The target is an ASCH domain-containing protein from unclassified Verrucomicrobiota.

Target sequence: MMNKFKSMAIEGYVKNKYPQYFQDGAFSVELNTEAGACRVSATLAGEVAPVAVDVKKYRVVSEGSEKFLEVAEVESDRPWLSAMLRDHLAGRRIPVPSIVAAMLEG

Starting binder sequence: MKKKKLKKIKKIVKEAIEVTLAAIAIAALIYLAQPIRAARRNRRRRRNNGEPPPPVSIDEFWKILKDILKDLYKILEKMVKEELKEEEEQ

Backbone model:
């Protein structure tokens, strides 16, 4: 499955670059293309309970040829993290890369 | 010909969005992990149950996110280029 393949690539990247933060076998990425949502789950090094972050809803804003992503709904099972994400992602535009623009020029 | 190219472009845009969502979630988890690791190094000063240490600066979250986005977009770019090459060979 394409989503499974992308999840594996992302998981491999994190395991290679950030292994000090996560327990082995306790990091997963779930992409829901139909819902436009993403869930990342992990057990942090030195903890026993897993934690997850769900990006549930987003909005795309276009300015000329540039595209930006704004997060509309984000959640975590750690209430402090949920509050931090909601407070700091609200109204923030995250650029979506120029590779898409280059492909559109084609 | 144009219809097929437009469908492909829409798929690539959707994939870039998914990568962006993943990067946000990953950056959030790494940001959360920063103070936990620092607290474990100084555990003689920390004796609490369930109360997290003070978070590092929010600027650190944005730095982590920017770094992850850069790397994940490069991975996506390679995947997209390989897929396009396969279509040209058919």
């Amino acid at each position: 499955m394409m989503n499974k393949f992308k999840s594996m690539a992302i998981e491999g990247y994190v395991k290679n670059k950030y292994p000090q933060y996560f327990q082995d076998g306790a990091f997963s990425v779930e992409l829901n293309t139909e819902a436009g949502a993403c869930r990342v789950s992990a057990t942090l090094a030195g903890e026993v309970a897993p934690v997850a972050v769900d990006v549930k809803k987003y909005r795309v804003v276009s300015e000329g040829s540039e595209k930006f992503l704004e997060v509309a709904e984000v959640e975590s099972d750690r209430p402090w993290l949920s509050a931090m994400l909601r407070d700091h992602l609200a109204g923030r535009r995250i650029p979506v890369p120029s590779i898409v623009a280059a492909m559109l020029e084609g | 010909m144009k219809k097929k190219k437009l469908k492909k472009i829409k798929k690539i845009v959707k994939e870039a969005i998914e990568v962006t969502l993943a990067a946000i979630a990953i950056a959030a988890l790494i940001y959360l992990a920063q103070p936990i690791r620092a607290a474990r190094r100084n555990r003689r000063r920390r004796r609490n149950n369930g109360e997290p240490p003070p978070p590092v600066s929010i600027d650190e979250f944005w730095k982590i996110l920017k770094d992850i986005l850069k790397d994940l977009y490069k991975i996506l770019e390679k995947m997209v280029k390989e897929e396009l090459k396969e279509e040209e060979e058919q």

All structures and outcomes described here are computed predictions, and none has been tested experimentally.

## Design 1

Ile12Val/Ile75Leu, one edit in each of the binder's two helices, leaves predicted binding unchanged from the starting design. In the first helix, the shorter Val12 still rests on target Val100. In the second, position 75 exchanges target Tyr13 for Ala9. Both positions keep a nonpolar contact, which may explain the tolerance. The starting design is retained.

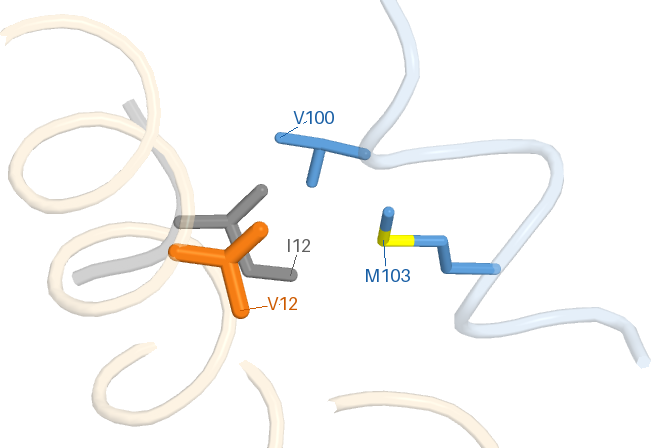
Ile12Val beside target Val100 and Met103, with the old side chain in gray, the new one in orange and target residues in blue. Only one of the repeated predictions is pictured each time, with dashes for its possible hydrogen bonds; a bond that most other predictions lack is treated as absent in the text.

## Design 2

With Ile36Tyr/Ile68Val, predicted binding is about the same. Tyr36, late in the first helix, keeps the contact with target Glu47 and adds a hydrogen bond to it, while Val68 stays against target Tyr18. Binder Arg37, however, loses its hydrogen bond to the backbone of target Gln20, possibly offsetting the gain. Neither edit is kept.

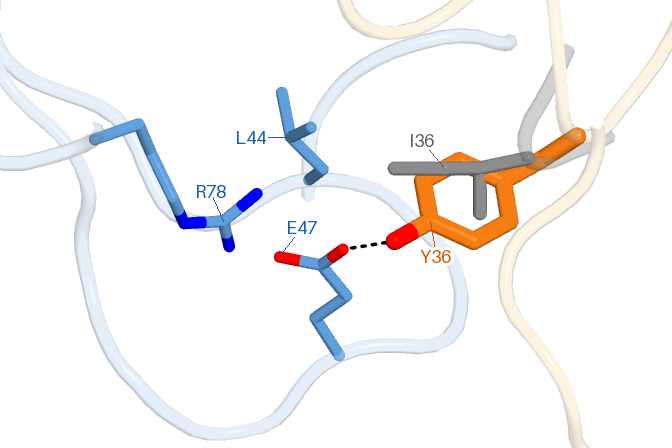
Ile36Tyr with target Leu44, Glu47 and Arg78.

## Design 3

Gln34Arg/Ile75Met makes no appreciable difference to predicted binding. Arginine, like glutamine, can donate a hydrogen bond, and binder position 34 still bonds to and lies against target Tyr21. The flexible Met75 retains target Tyr13 and also reaches Ala9. The edits largely reproduce existing interactions and are set aside.

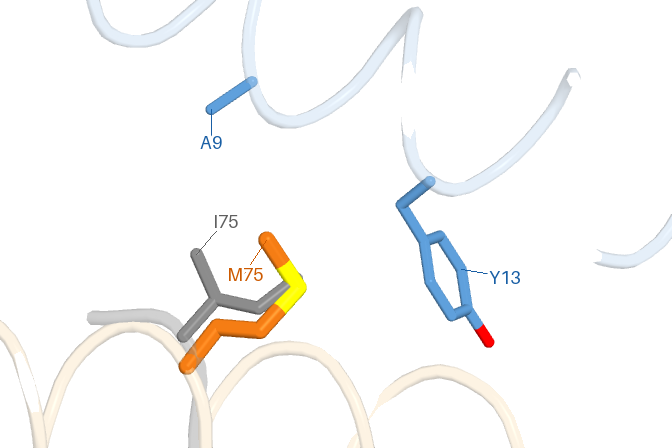
Ile75Met next to target Ala9 and Tyr13.

## Design 4

Combining Ile68Val/Ile75Met in the second helix leaves predicted binding unchanged. Val68 again meets target Tyr18 despite being a carbon smaller, and Met75 now lies on target Ala9 and Ile10 instead of Tyr13. This surface seems to accept several hydrophobic shapes. The starting sequence remains the best design so far.

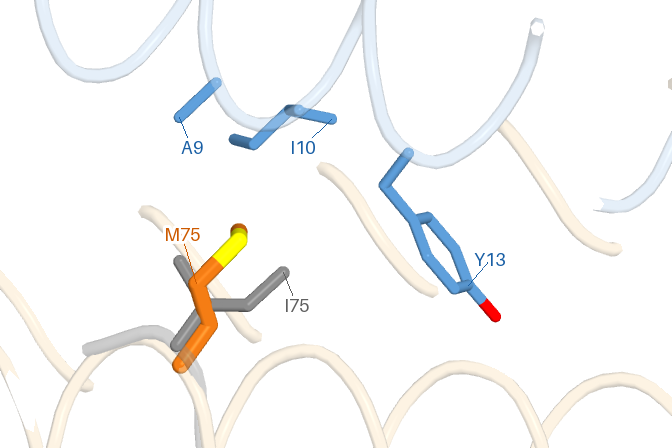
Ile75Met among target Ala9, Ile10 and Tyr13.

## Design 5

After Ile36Val/Arg37Glu, predicted binding holds steady. Val36 only grazes target Glu47, and Glu37 gives up the arginine's backbone hydrogen bond to target Gln20 along with its packing on Gln20 and Tyr21. Since even a charge reversal is tolerated, these positions probably contribute little. The edits are not carried forward.

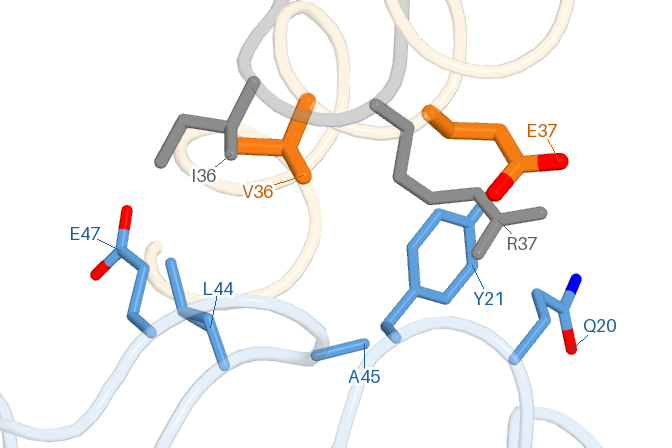
Ile36Val/Arg37Glu with target Gln20, Tyr21, Leu44 and Glu47.

## Design 6

Leu29Tyr/Leu72Phe greatly reduces predicted binding. Binder Leu29 originally sits among target Phe22, Val40, Val51 and Val53, and Leu72 lies against target Ile10 and Tyr13. The edited binder cannot be placed reliably, so its contacts are unknown. Aromatic rings may be too bulky here, and a tyrosine hydroxyl would be poorly accommodated in a nonpolar pocket, but either edit could be responsible. Both are rejected.

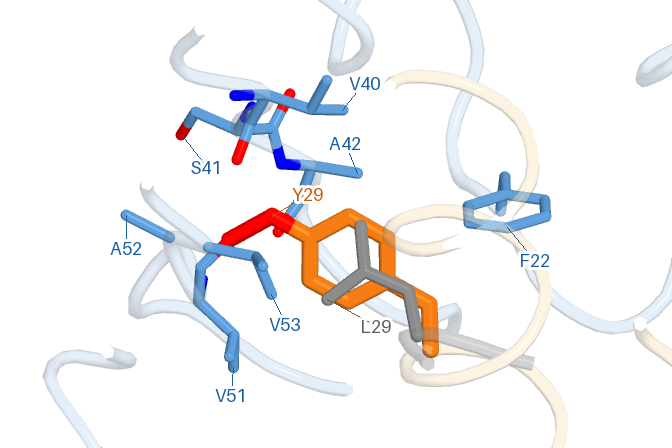
Leu29Tyr with target Phe22, Val40, Val51 and Val53.

## Design 7

For Glu18Leu/Tyr31Leu, both in the first helix, predicted binding is unchanged. Leu18 cannot make the glutamate's salt bridge to target Lys6 or its hydrogen bond to Thr33, but it touches target Thr33 and Gly36. Leu31 keeps target Met84 and loses Trp80. The lost interactions appear dispensable in this setting, and the starting design stands.

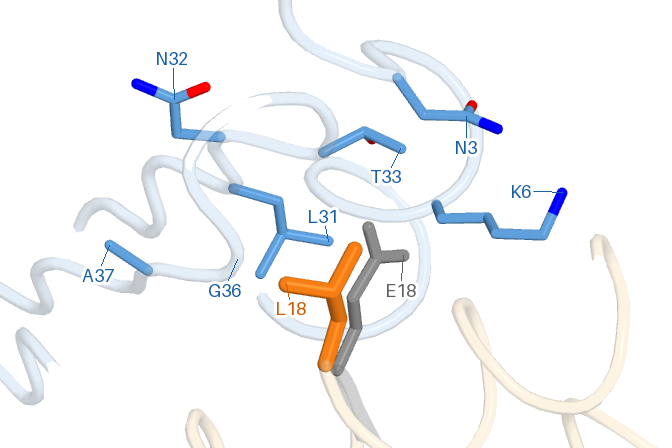
Glu18Leu near target Lys6, Thr33 and Gly36.

## Design 8

Ala16Thr/Ala22Ile improves predicted binding. Both first-helix alanines make only marginal contact with the target. Thr16 now settles against target Val96 and Pro97, and Ile22 extends into a hydrophobic patch formed by target Ile10, Val29, Leu31 and Cys38. Nearby, binder Glu18 leaves target Lys6 and Thr33 for Met1. The larger side chains plausibly fill space that the methyl groups leave empty, although their separate contributions are unknown. This becomes the best design so far.

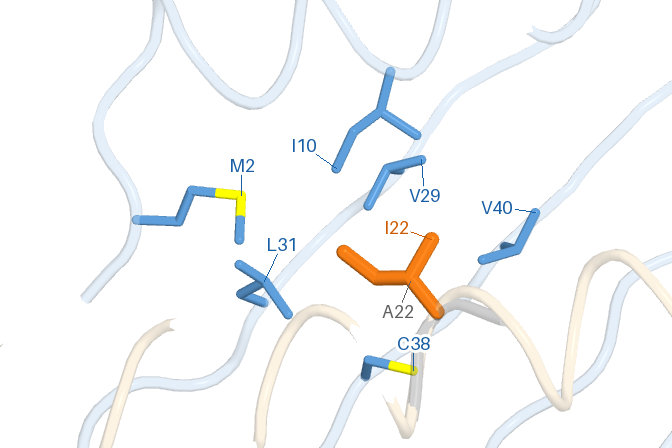
Ala22Ile among target Ile10, Val29, Leu31 and Cys38.

## Design 9

With Lys5Tyr/Glu18Lys added to that design, predicted binding is weaker. Tyr5 loses the lysine's contact with target Leu104, and binder Ile9 parts from target Val100 and Leu104. Whereas Glu18 lies against target Met1, Met2 and Leu31 and hydrogen bonds to the Met2 backbone, Lys18 only skims the surface. Its positive charge may be unwelcome near target Lys6, though the losses around binder position 5 could matter as much. The pair is discarded.

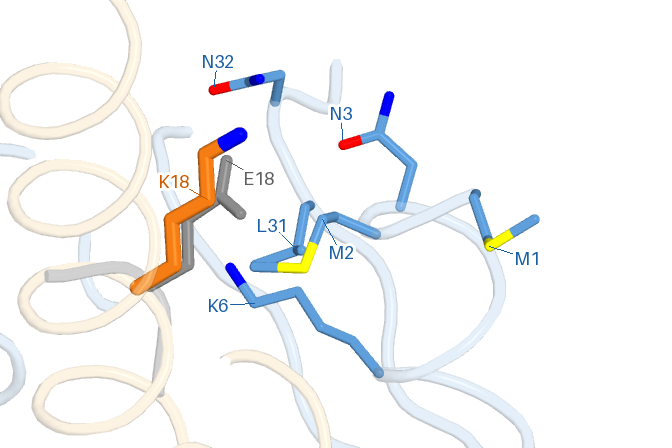
Glu18Lys with target Met1, Met2, Lys6 and Leu31.

## Design 10

Ile30Val/Leu65Met gives predicted binding comparable to the best design so far. Val30 preserves the contacts with the target's aromatic cluster of Tyr18, Tyr21 and Phe22. In the second helix, Met65 packs against target Ile94, which the leucine scarcely reaches, while binder Ala33 loses target Leu44. These small exchanges bring no net gain, and neither edit is adopted.

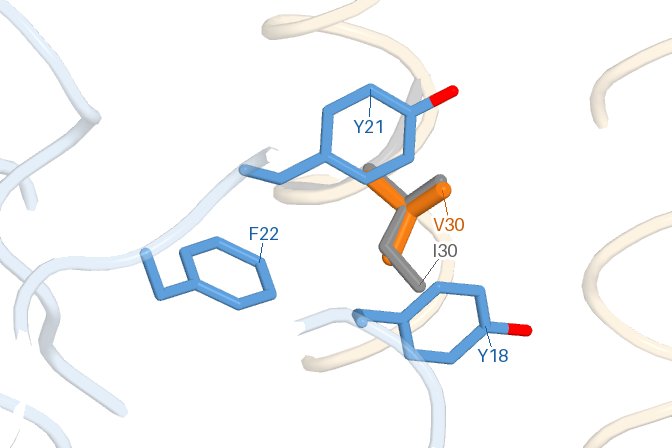
Ile30Val against target Tyr18, Tyr21 and Phe22.

## Design 11

With Ile26Gln/Leu76Val, predicted binding is much weaker. Binder Ile26 lies against target Val14 and Phe27, whereas Gln26 loses Phe27 and hydrogen bonds to the backbone of target Ala9. That bond may not repay the cost of placing an amide in hydrophobic surroundings. In the second helix, Val76 trades target Lys6 and Ile99 for Phe5, so the loss cannot be assigned to one edit. Both are dropped.

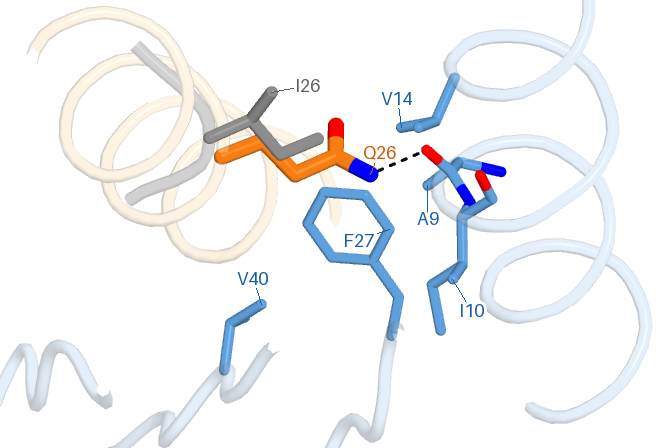
Ile26Gln with target Ala9, Val14 and Phe27.

## Design 12

Pro35Gln/Ile75Leu yields stronger predicted binding. Pro35 has no stable target contact, whereas Gln35 rests on target Trp80, and removing a proline may also regularize the first helix. Leu75 shifts from target Tyr13 to Ala9 and Ile10, and binder Tyr73 gains a hydrogen bond to the backbone of target Pro95. The neutral result with Ile75Leu in design 1 hints at a role for Gln35, but the background and partner edit differ. Both edits join the best design so far.

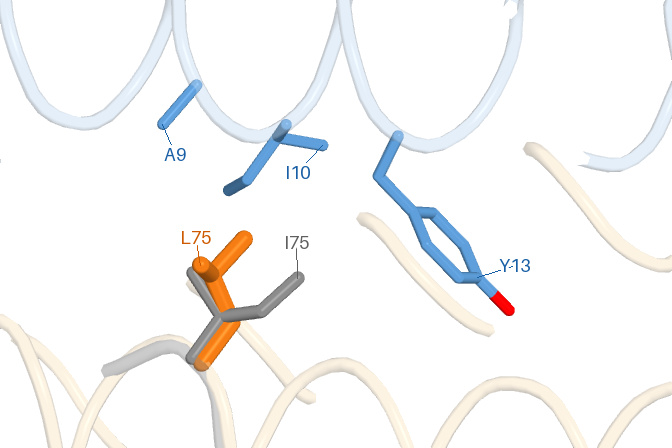
Ile75Leu beside target Ala9, Ile10 and Tyr13.

## Design 13

Glu15Trp/Thr16Met, at adjacent first-helix positions, reduces predicted binding. Trp15 still touches target Lys6 but loses the salt bridge to it and the contact with target Met2. Met16 keeps the threonine's partners, target Val96, Pro97 and Ile99, while binder Ile12 loses target Ile99. The missing charge pair is a plausible cause, as is crowding by the larger side chains. The edits are not kept.

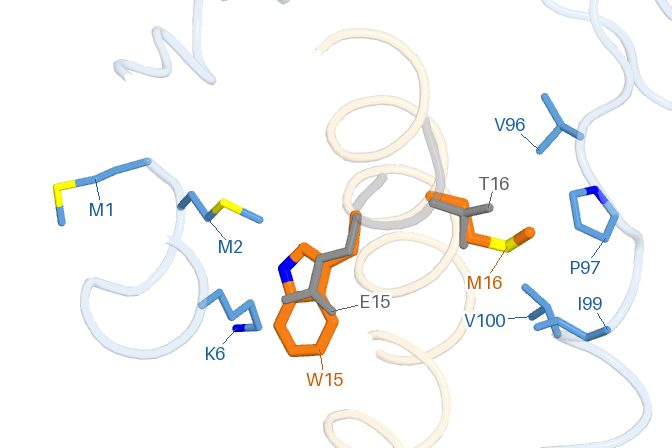
Glu15Trp/Thr16Met with target Met2, Lys6, Val96, Pro97 and Ile99.

## Design 14

Ile58Val/Leu84Met, near opposite ends of the second helix, leaves predicted binding unchanged. Val58 maintains contact with target Met84 and His88, and the new binder methionine reaches target Leu104 as well as Met103. Both edits conserve hydrophobic character, which is probably sufficient at these sites. The best design so far is unaltered.

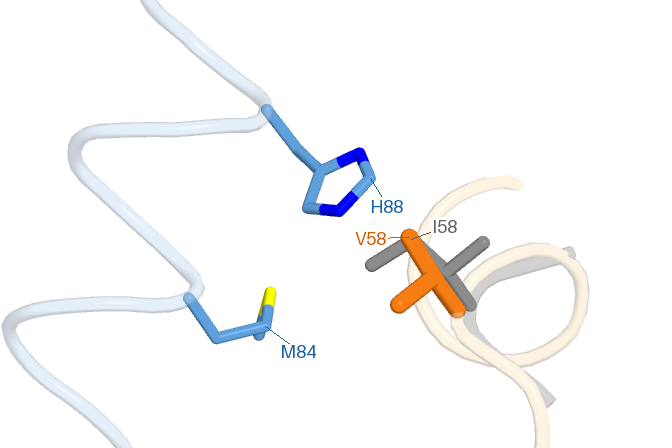
Ile58Val next to target Met84 and His88.

## Design 15

After Ile9Phe/Trp62Phe, predicted binding is much the same. Phe9 keeps target Val100 but loses Leu104. In the second helix, Phe62 covers target His88, Leu89 and Arg92 as the tryptophan does, suggesting that a smaller aromatic ring is adequate there. Neither edit is retained.

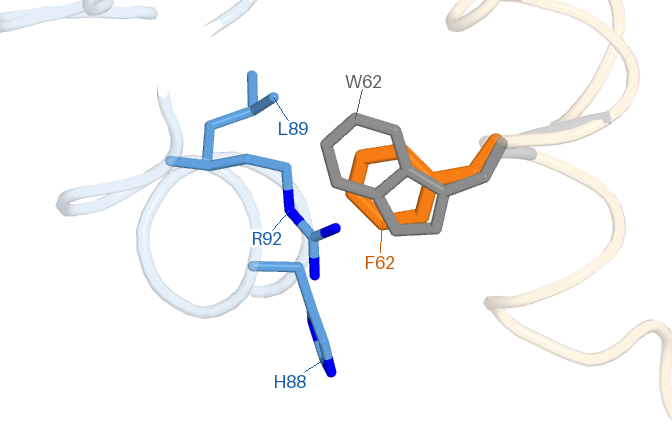
Trp62Phe against target His88, Leu89 and Arg92.

## Design 16

Lys5Leu/Glu77Leu has no evident effect on predicted binding. Binder Lys5 by now only brushes target Leu104, and Leu5 makes no lasting contact. Leu77 adds target Ala102 to the glutamate's contacts with Ile99 and Met103, but binder Leu76 loses target Ile99. Packing seems mainly to be redistributed, and the edits are set aside.

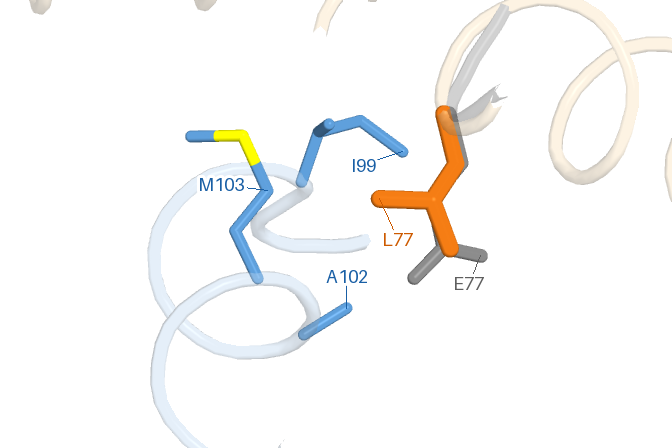
Glu77Leu with target Ile99, Ala102 and Met103.

## Design 17

With Ile30Val/Leu72Gln, predicted binding is reduced. Val30 again preserves the contacts with target Tyr18, Tyr21 and Phe22, but the polar Gln72 loses target Ile10 and hardly reaches Tyr13. Because Ile30Val is tolerated in design 10, lost hydrophobic packing at position 72 is the likelier explanation, although no design isolates it. The pair is rejected.

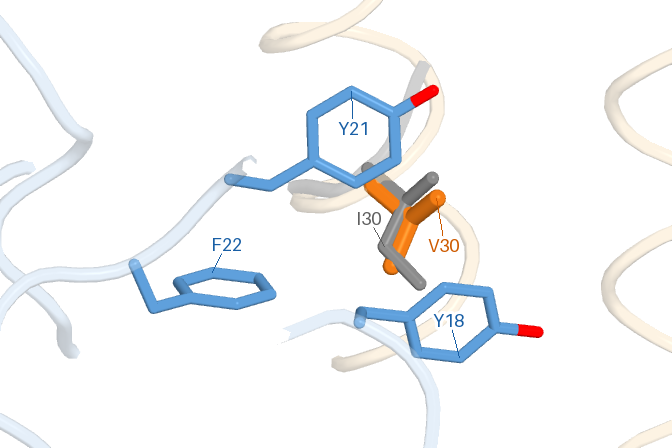
Ile30Val beside target Tyr18, Tyr21 and Phe22.

## The final design and the target's preferences

The best design overall is design 12, which carries Ala16Thr/Ala22Ile/Pro35Gln/Ile75Leu. Its predicted binding is much stronger than that of the starting design, and its interface is modelled with confidence.

Final binder sequence: MKKKKLKKIKKIVKETIEVTLIAIAIAALIYLAQQIRAARRNRRRRRNNGEPPPPVSIDEFWKILKDILKDLYKLLEKMVKEELKEEEEQ

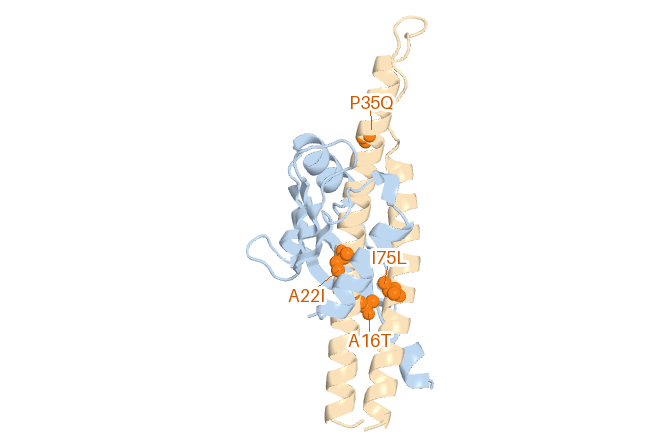
The final complex, with the target in pale blue, the binder in pale orange and the side chains that differ from the start as orange spheres.

The predictions favor a continuous aliphatic face on the binder's first helix, where Leu21, Ile22, Ile26, Leu29, Ile30 and Leu32 cover a hydrophobic target surface that includes Ile10, Val14, Phe22, Phe27, Val40 and Val51. They favor Thr16 together with Ile22 over the original alanines, and Gln35 together with Leu75 over proline and isoleucine. On the second helix, leucines at 72 and 76 are best preserved, while positions 58, 62 and 68 accept somewhat smaller hydrophobic side chains. Near the target's amino terminus, the preferred design has glutamates at binder positions 15 and 18, which engage target Lys6 and the Met2 backbone respectively, although leucine at 18 is tolerated in the starting background.

The predictions disfavor the pairs of edits that put aromatic rings at binder positions 29 and 72, glutamine at 26 or 72, lysine at 18, or bulkier residues at 15 and 16. Since every edit is tested with a partner, these individual assignments remain inferences. Overall, the modelled target is best served by aliphatic side chains sized to its hydrophobic pockets, with acidic residues facing its Lys6 and Lys17.